The starting design was a 78-residue minibinder that lay against a largely helical surface of its target, an XRE family transcriptional regulator from Burkholderiaceae. All structures and binding outcomes described here were computed, and none has been tested in the lab.

Target sequence: MTPEQQLDFLQSANERDIAKYLATRVRGERVRAGFSQAAFAEKAGVALRTYKRFELHGVGSIETLARIFMAMGHARGFYTLFPQPKPTPQLTAVERVRSMNPTNTKPR

Starting binder sequence: SEKERAYRIAKRQVAYLYMRADDSDPEIGRASQRALDALDAYLINGEGNDGERSDDLLRALIEALSALKRVLRRRAAQ

This is the structural model for those sequences.
Amino acid sequence: MTPEQQLDFLQSANERDIAKYLATRVRGERVRAGFSQAAFAEKAGVALRTYKRFELHGVGSIETLARIFMAMGHARGFYTLFPQPKPTPQLTAVERVRSMNPTNTKPR
Amino acid sequence: SEKERAYRIAKRQVAYLYMRADDSDPEIGRASQRALDALDAYLINGEGNDGERSDDLLRALIEALSALKRVLRRRAAQ
Repeated sequence: MTPEQQLDFLQSANERDIAKYLATRVRGERVRAGFSQAAFAEKAGVALRTYKRFELHGVGSIETLARIFMAMGHARGFYTLFPQPKPTPQLTAVERVRSMNPTNTKPR
Repeated sequence: SEKERAYRIAKRQVAYLYMRADDSDPEIGRASQRALDALDAYLINGEGNDGERSDDLLRALIEALSALKRVLRRRAAQ
């Protein structure tokens, strides 16, 4: 599936579809990296049976998911899901004076 | 329907074999991955649909499952 097809799928997906999609993406990354399920489960600190159930059904705890993302080096991806608003730029001293718009005379 | 029954049987068998397969053997790992990928492809693109694409996806699933069984039987015969 192309990236656009994946996004379209996710737009109408229910919670089971989303979980299974995530498990499918994790499985693809593991295989591409050359790990067996046992080796990857050990790397993630997750019991093998727990990891296999995640890959097969997309089920598991939030902790299990976090361990998997950490083991893949993808923990930063969680930031992308809930990005913080960009900070308001700090004004220079000149900009601060101008933005205060002195009551006596000059607008910005 | 016969197509829906075939799918449910294949789904159950892939799940059973996937949980038991030792994918530290690269051949078993590849066959297991292909079987699960084919199952997911049918779930996403074939289930609930009629037509050539849905039929092709089901056929691919059955073929991938058969290949997985063949690899596991070969290993078991050692």

The binder met the target with two helices and the loop between them. On its first helix, Ala15, Tyr18 and Met19 gathered around the target's Leu56. In the loop, Ala21 made a backbone hydrogen bond to the target's Lys52, and Asp23 formed a salt bridge with the target's Arg30. On the second helix, Gln33, Leu36, Asp37 and Asp40 surrounded the target's Arg27, while Ile44 rested against the target's Phe9. Each step made one replacement in the current lead, the best design up to that point, and was judged against it.

The first step, Ser24Asn in the binder's loop, gave a poorer predicted binder. Serine had only grazed the target's Ser36, and the variant could not be placed on the target with confidence. So faint a contact does not explain the loss, though the loop's shape may have depended on the smaller side chain.

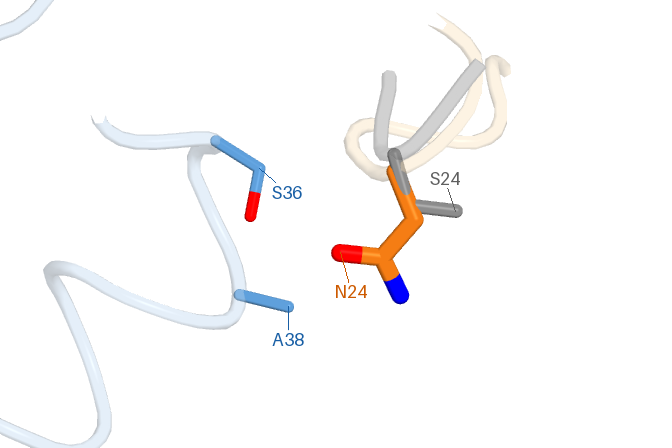
Ser24Asn laid onto the earlier design's pose, with the old side chain in gray, the new one in orange and the target's Ser36 and Ala38 in blue. These views use one predicted model apiece and draw its polar contacts as dashes; the text counts only contacts that most of the models share.

Leu36Trp, on the second helix, lowered predicted affinity. Leucine had nestled against the target's Arg27 and Leu56, whereas the tryptophan version found no reliable binding position. Its broad, rigid ring system was probably too large for that space.

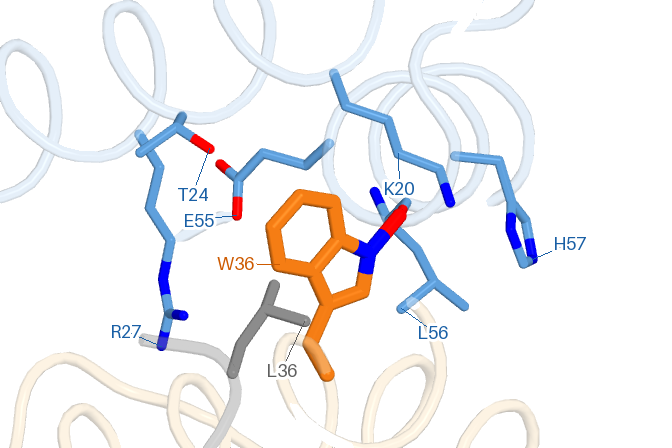
Leu36Trp among target residues including Thr24, Arg27 and Leu56.

One turn along the same helix, Asp40Ile made a poorer predicted binder. Aspartate had formed salt bridges with the target's Lys20 and Arg27 and a hydrogen bond with its Thr24. The variant's placement was uncertain, but a hydrocarbon side chain can supply none of those interactions and likely suited this polar patch badly.

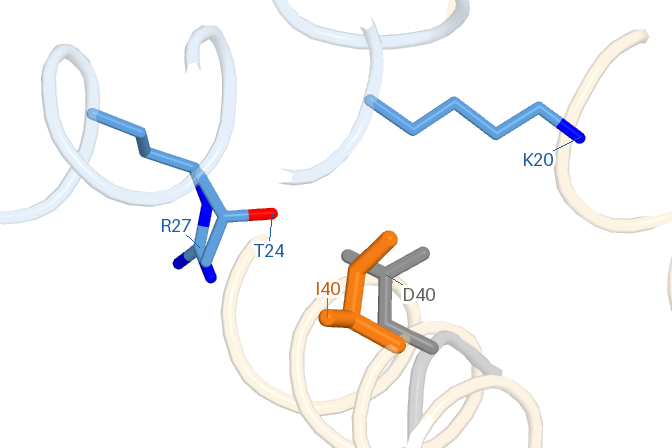
Asp40Ile beside the target's Lys20, Thr24 and Arg27.

Predicted affinity was lower with Asp23His in the loop. Besides pairing with the target's Arg30, aspartate had fitted against its Ser36 and Gln37 and hydrogen-bonded to the backbone of Gln37. Histidine is bulkier and usually neutral, which may be why no convincing complex emerged.

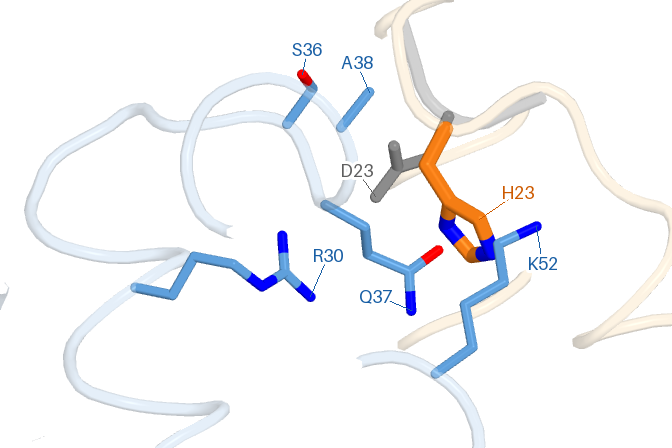
Asp23His overlaid on the earlier design's pose, near the target's Arg30, Ser36 and Gln37.

On the first helix, Ala15Trp produced a poorer predicted binder. Alanine's methyl group had sat directly against the target's Leu56, and with tryptophan there the binder had no well-defined position. A larger hydrophobic residue can bury more surface when it has a cavity to fill, but here the surfaces seem to have been too close already.

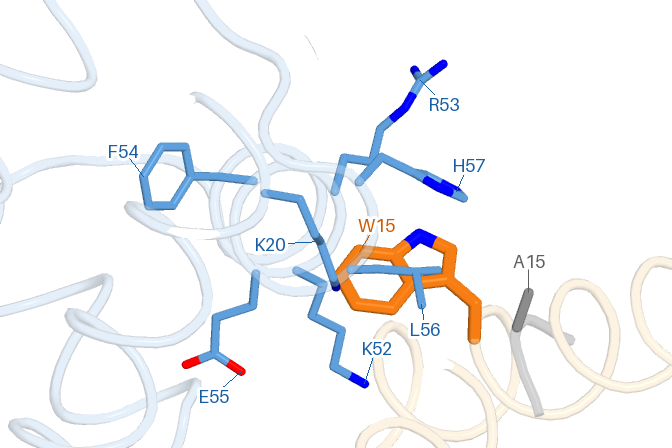
Ala15Trp superimposed on the earlier design's pose, with the target's Lys20 and the stretch from Lys52 to His57.

The next step, Asp23Met, left predicted affinity lower. Methionine has no charge to offer the target's Arg30 and is a poor hydrogen-bond partner for the backbone of its Gln37. Flexibility apparently could not make up for that, and the bound arrangement was left in doubt.

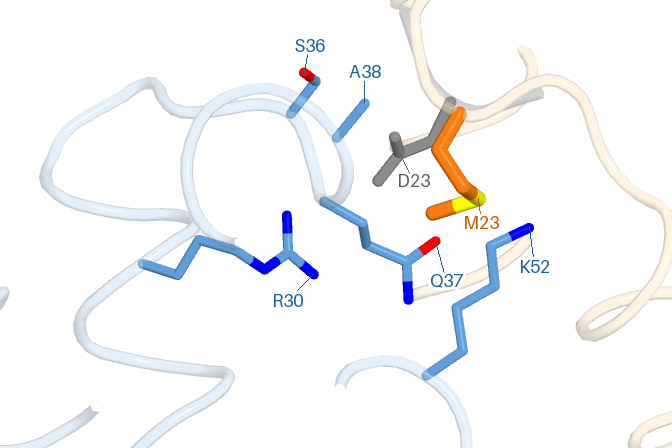
Asp23Met laid onto the earlier design's pose beside the target's Arg30, Ser36 and Gln37.

With Tyr18Arg on the first helix, the design became a poorer predicted binder. Tyrosine had hydrogen-bonded to the target's Gln37 and Glu55 while leaning on its Gln37 and Leu56. Arginine might look like a natural partner for that glutamate, yet it gave no dependable model of the complex. The site probably suited a flat ring that holds a polar tip in a fixed place.

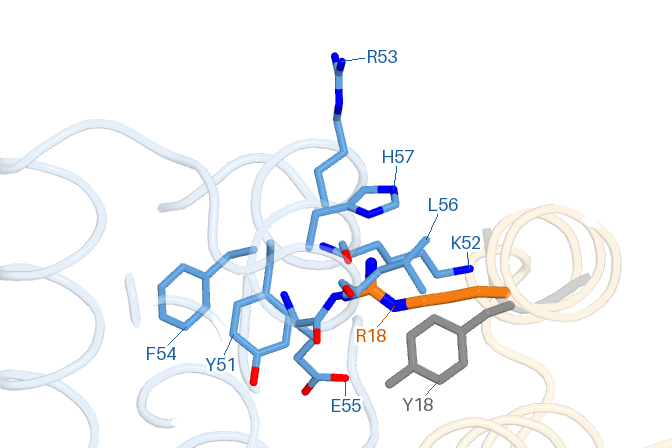
Tyr18Arg overlaid on the earlier design's pose, along the target's Tyr51 to His57.

Leu43Glu, on the second helix, gave a better predicted binder. Neither residue kept a steady contact with the target, so direct interactions do not explain the gain. Glutamate may have been more comfortable than leucine in an exposed position, or may have complemented the target's positive charges from a distance. This variant became the current lead.

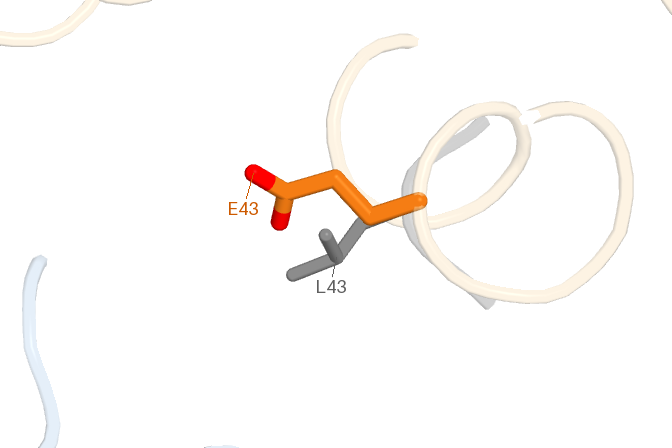
Leu43Glu on the binder, with no target residue near enough to be drawn.

Next door, Ile44Met left predicted affinity about the same. In the current lead, isoleucine touched the target's Met1, and the replacement lay against the target's Phe9 instead. One hydrophobic contact seems to have been traded for another of similar worth, and the lead kept Ile44.

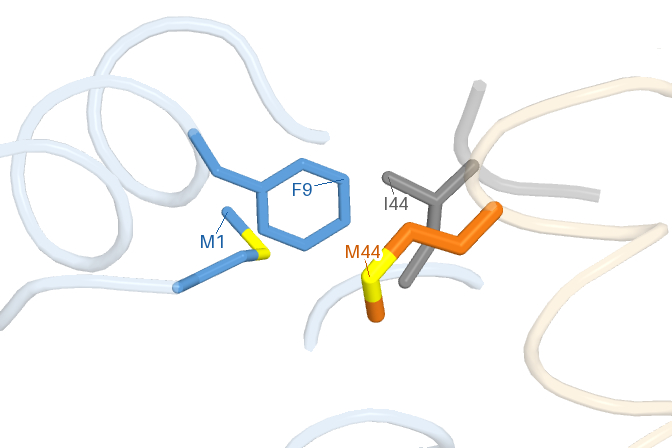
Ile44Met with the target's Met1 and Phe9.

Asp40Lys resulted in lower predicted affinity. Lysine still hydrogen-bonded to the target's Thr24 and also rested against it, but the salt bridges to the target's Lys20 and Arg27 were gone. Its positive charge now sat close to that of Arg27, so attraction had probably turned into repulsion.

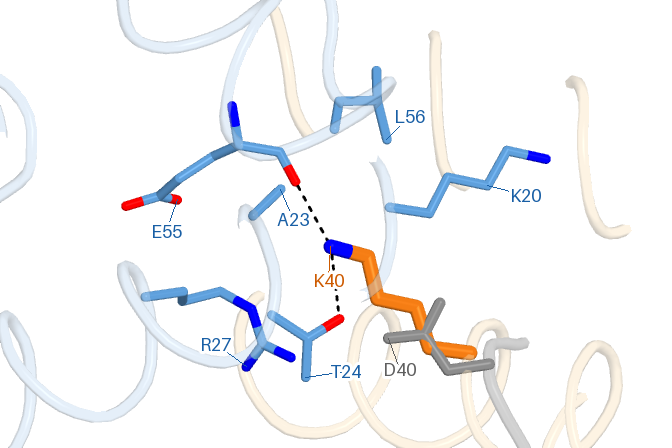
Asp40Lys among target residues including Lys20, Thr24 and Arg27.

Back in the loop, Ala21Val made a far better predicted binder. Valine kept the same backbone hydrogen bond to the target's Lys52, while elsewhere the binder's Asp40 lost its hydrogen bond to the target's Thr24. These contacts do not account for so large a gain. One possibility is that valine, whose branched side chain limits backbone motion, steadied the loop in a useful shape. Val21 joined Glu43 in the current lead.

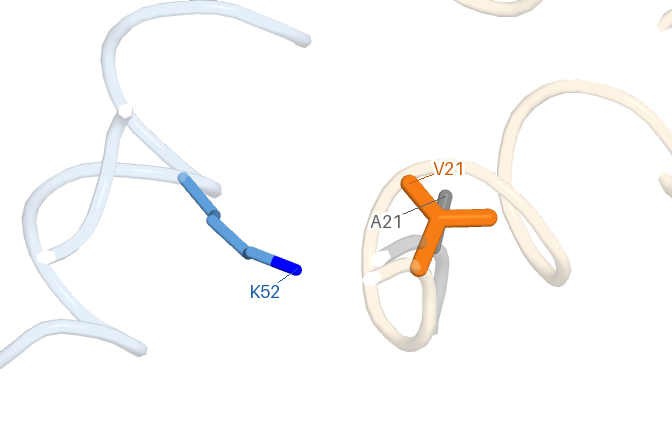
Ala21Val next to the target's Lys52.

Predicted affinity was far lower after Met19Asp on the first helix. Methionine had lain against the target's Arg49, Lys52 and Leu56, and the aspartate variant could not be positioned reliably. An acid can seem a good match for such basic neighbors, but arginine and lysine also have long hydrocarbon stems. Methionine was probably using those stems and the leucine as a greasy surface, which a short, charged side chain would cover poorly.

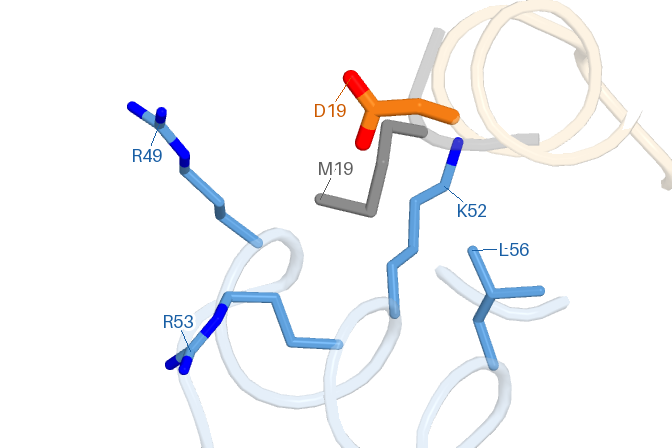
Met19Asp with the target's Arg49, Lys52, Arg53 and Leu56.

Asp37Ser, on the second helix, yielded a comparable predicted binder. The salt bridge to the target's Arg27 gave way to a hydrogen bond with the same residue, suggesting that a neutral polar partner was enough here. The current lead retained Asp37.

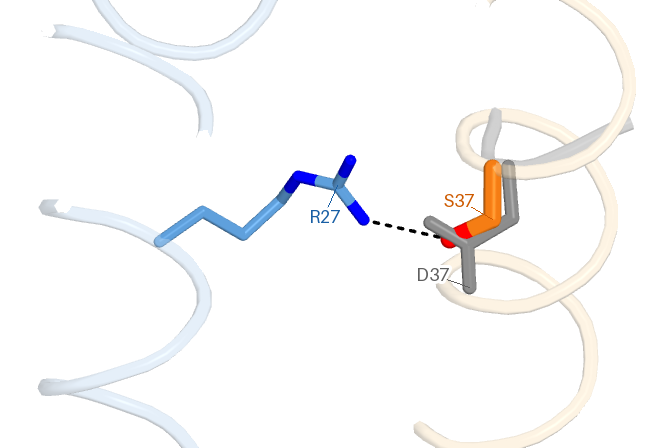
Asp37Ser beside the target's Arg27.

With Asp40Asn, predicted affinity was higher. Aspartate's salt bridges to the target's Lys20 and Arg27 were exchanged for a hydrogen bond to Lys20, and the binder's Glu43 now formed a salt bridge with that lysine. Farther away, the binder's Tyr18 shifted its packing from the target's Gln37 to Glu55. The binder's Met19 lost a backbone hydrogen bond to the target's Lys52, and its Gln33 lost touch with the target's Val31.

Unlike isoleucine or lysine, asparagine keeps aspartate's size and much of its hydrogen-bonding ability. It may have preserved the polar fit while Glu43 took over the charge pairing, although it was never tried without Glu43. Asn40 was carried forward into the current lead.

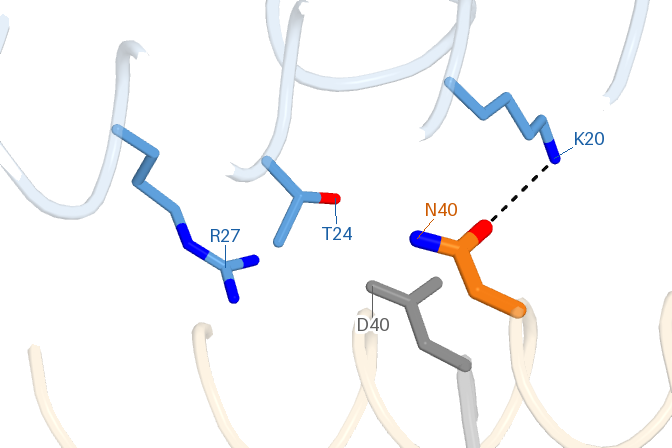
Asp40Asn with the target's Lys20, Thr24 and Arg27.

Tyr18Ala turned that lead into a far poorer predicted binder. Tyrosine had been hydrogen-bonding to the target's Gln37 and Glu55, pressing against its Glu55 and Leu56, and making a backbone hydrogen bond to its Lys52. Alanine could in principle keep the backbone bond, but no trustworthy complex was obtained. Together with the arginine result, this suggests that the phenol side chain was an anchor.

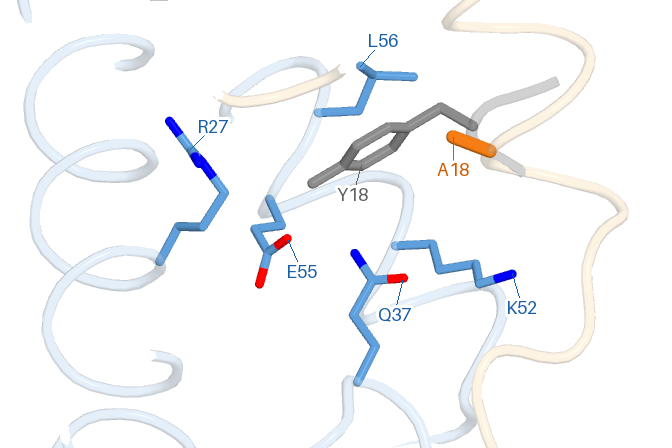
Tyr18Ala among target residues including Gln37, Lys52, Glu55 and Leu56.

In the loop, Asp23Ser sent predicted affinity far lower. Serine is small and polar, but it cannot form aspartate's salt bridge with the target's Arg30, and the binder's position became unclear. The same exchange had been tolerated at binder position 37, so salt bridges that look alike may differ greatly in value.

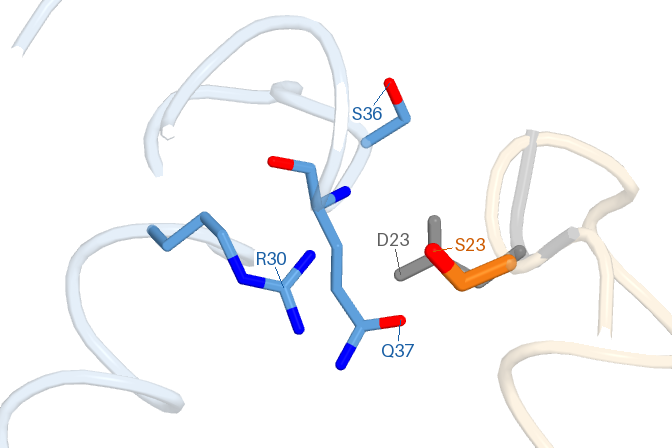
Asp23Ser superimposed on the earlier design's pose, with the target's Arg30, Ser36 and Gln37.

Asp23Ala gave a much poorer predicted binder. Trimming the side chain to a methyl group removed the carboxylate that had linked the target's Arg30 and the backbone of its Gln37. The variant had no clear docking position, consistent with that group helping to hold the loop on the target.

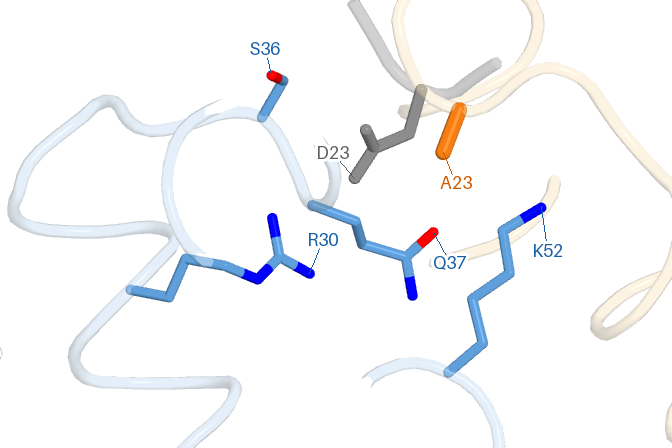
Asp23Ala near the target's Arg30, Ser36, Gln37 and Lys52.

For Asp23Thr, predicted affinity was far lower. Threonine offers a hydroxyl and a little more bulk than serine, but no negative charge for the target's Arg30, and its complex was likewise unresolved. Every replacement tried here, large or small, pointed to a need for aspartate's combination of charge and fit.

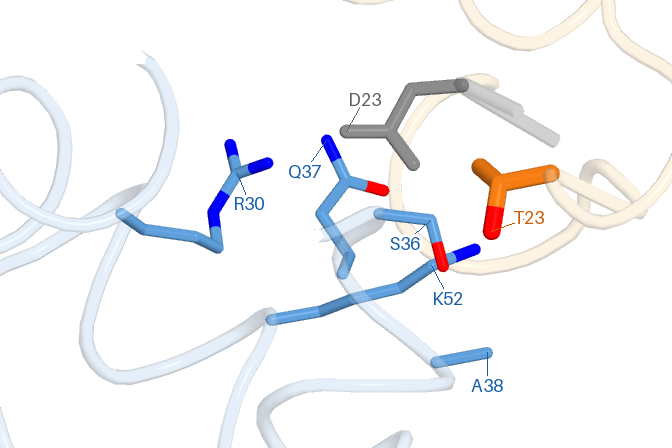
Asp23Thr among target residues including Arg30, Ser36 and Gln37.

The best design of the series carried Ala21Val, Asp40Asn and Leu43Glu. It was a far better predicted binder than the starting design, and its interface was modeled with confidence.

Final binder sequence: SEKERAYRIAKRQVAYLYMRVDDSDPEIGRASQRALDALNAYEINGEGNDGERSDDLLRALIEALSALKRVLRRRAAQ

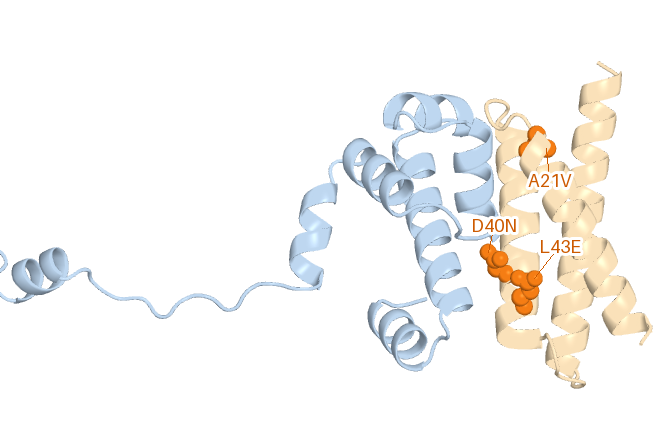
The whole final complex, with the target in pale blue, the binder in pale orange and the side chains that differ from the start as orange spheres.

Against this target, the predictions favored a binder anchored by Tyr18, Met19 and Asp23. That meant a hydrogen-bonding aromatic ring for the target's Gln37, Glu55 and Leu56, a long nonpolar side chain across its Arg49, Lys52 and Leu56, and a short acid between its Arg30 and the backbone of Gln37. They also favored valine at binder position 21 in the loop, and on the second helix a compact, polar Asn40 with an acidic Glu43, both facing the target's Lys20. There was some freedom at binder position 37, which accepted serine, and at 44, which accepted methionine.

The changes to avoid, by the same predictions, were tryptophan in place of the binder's Ala15 or Leu36, isoleucine or lysine at position 40, and asparagine for Ser24. The largest predicted losses came from removing the ring of Tyr18, putting a short acid in place of Met19, or giving up the carboxylate of Asp23.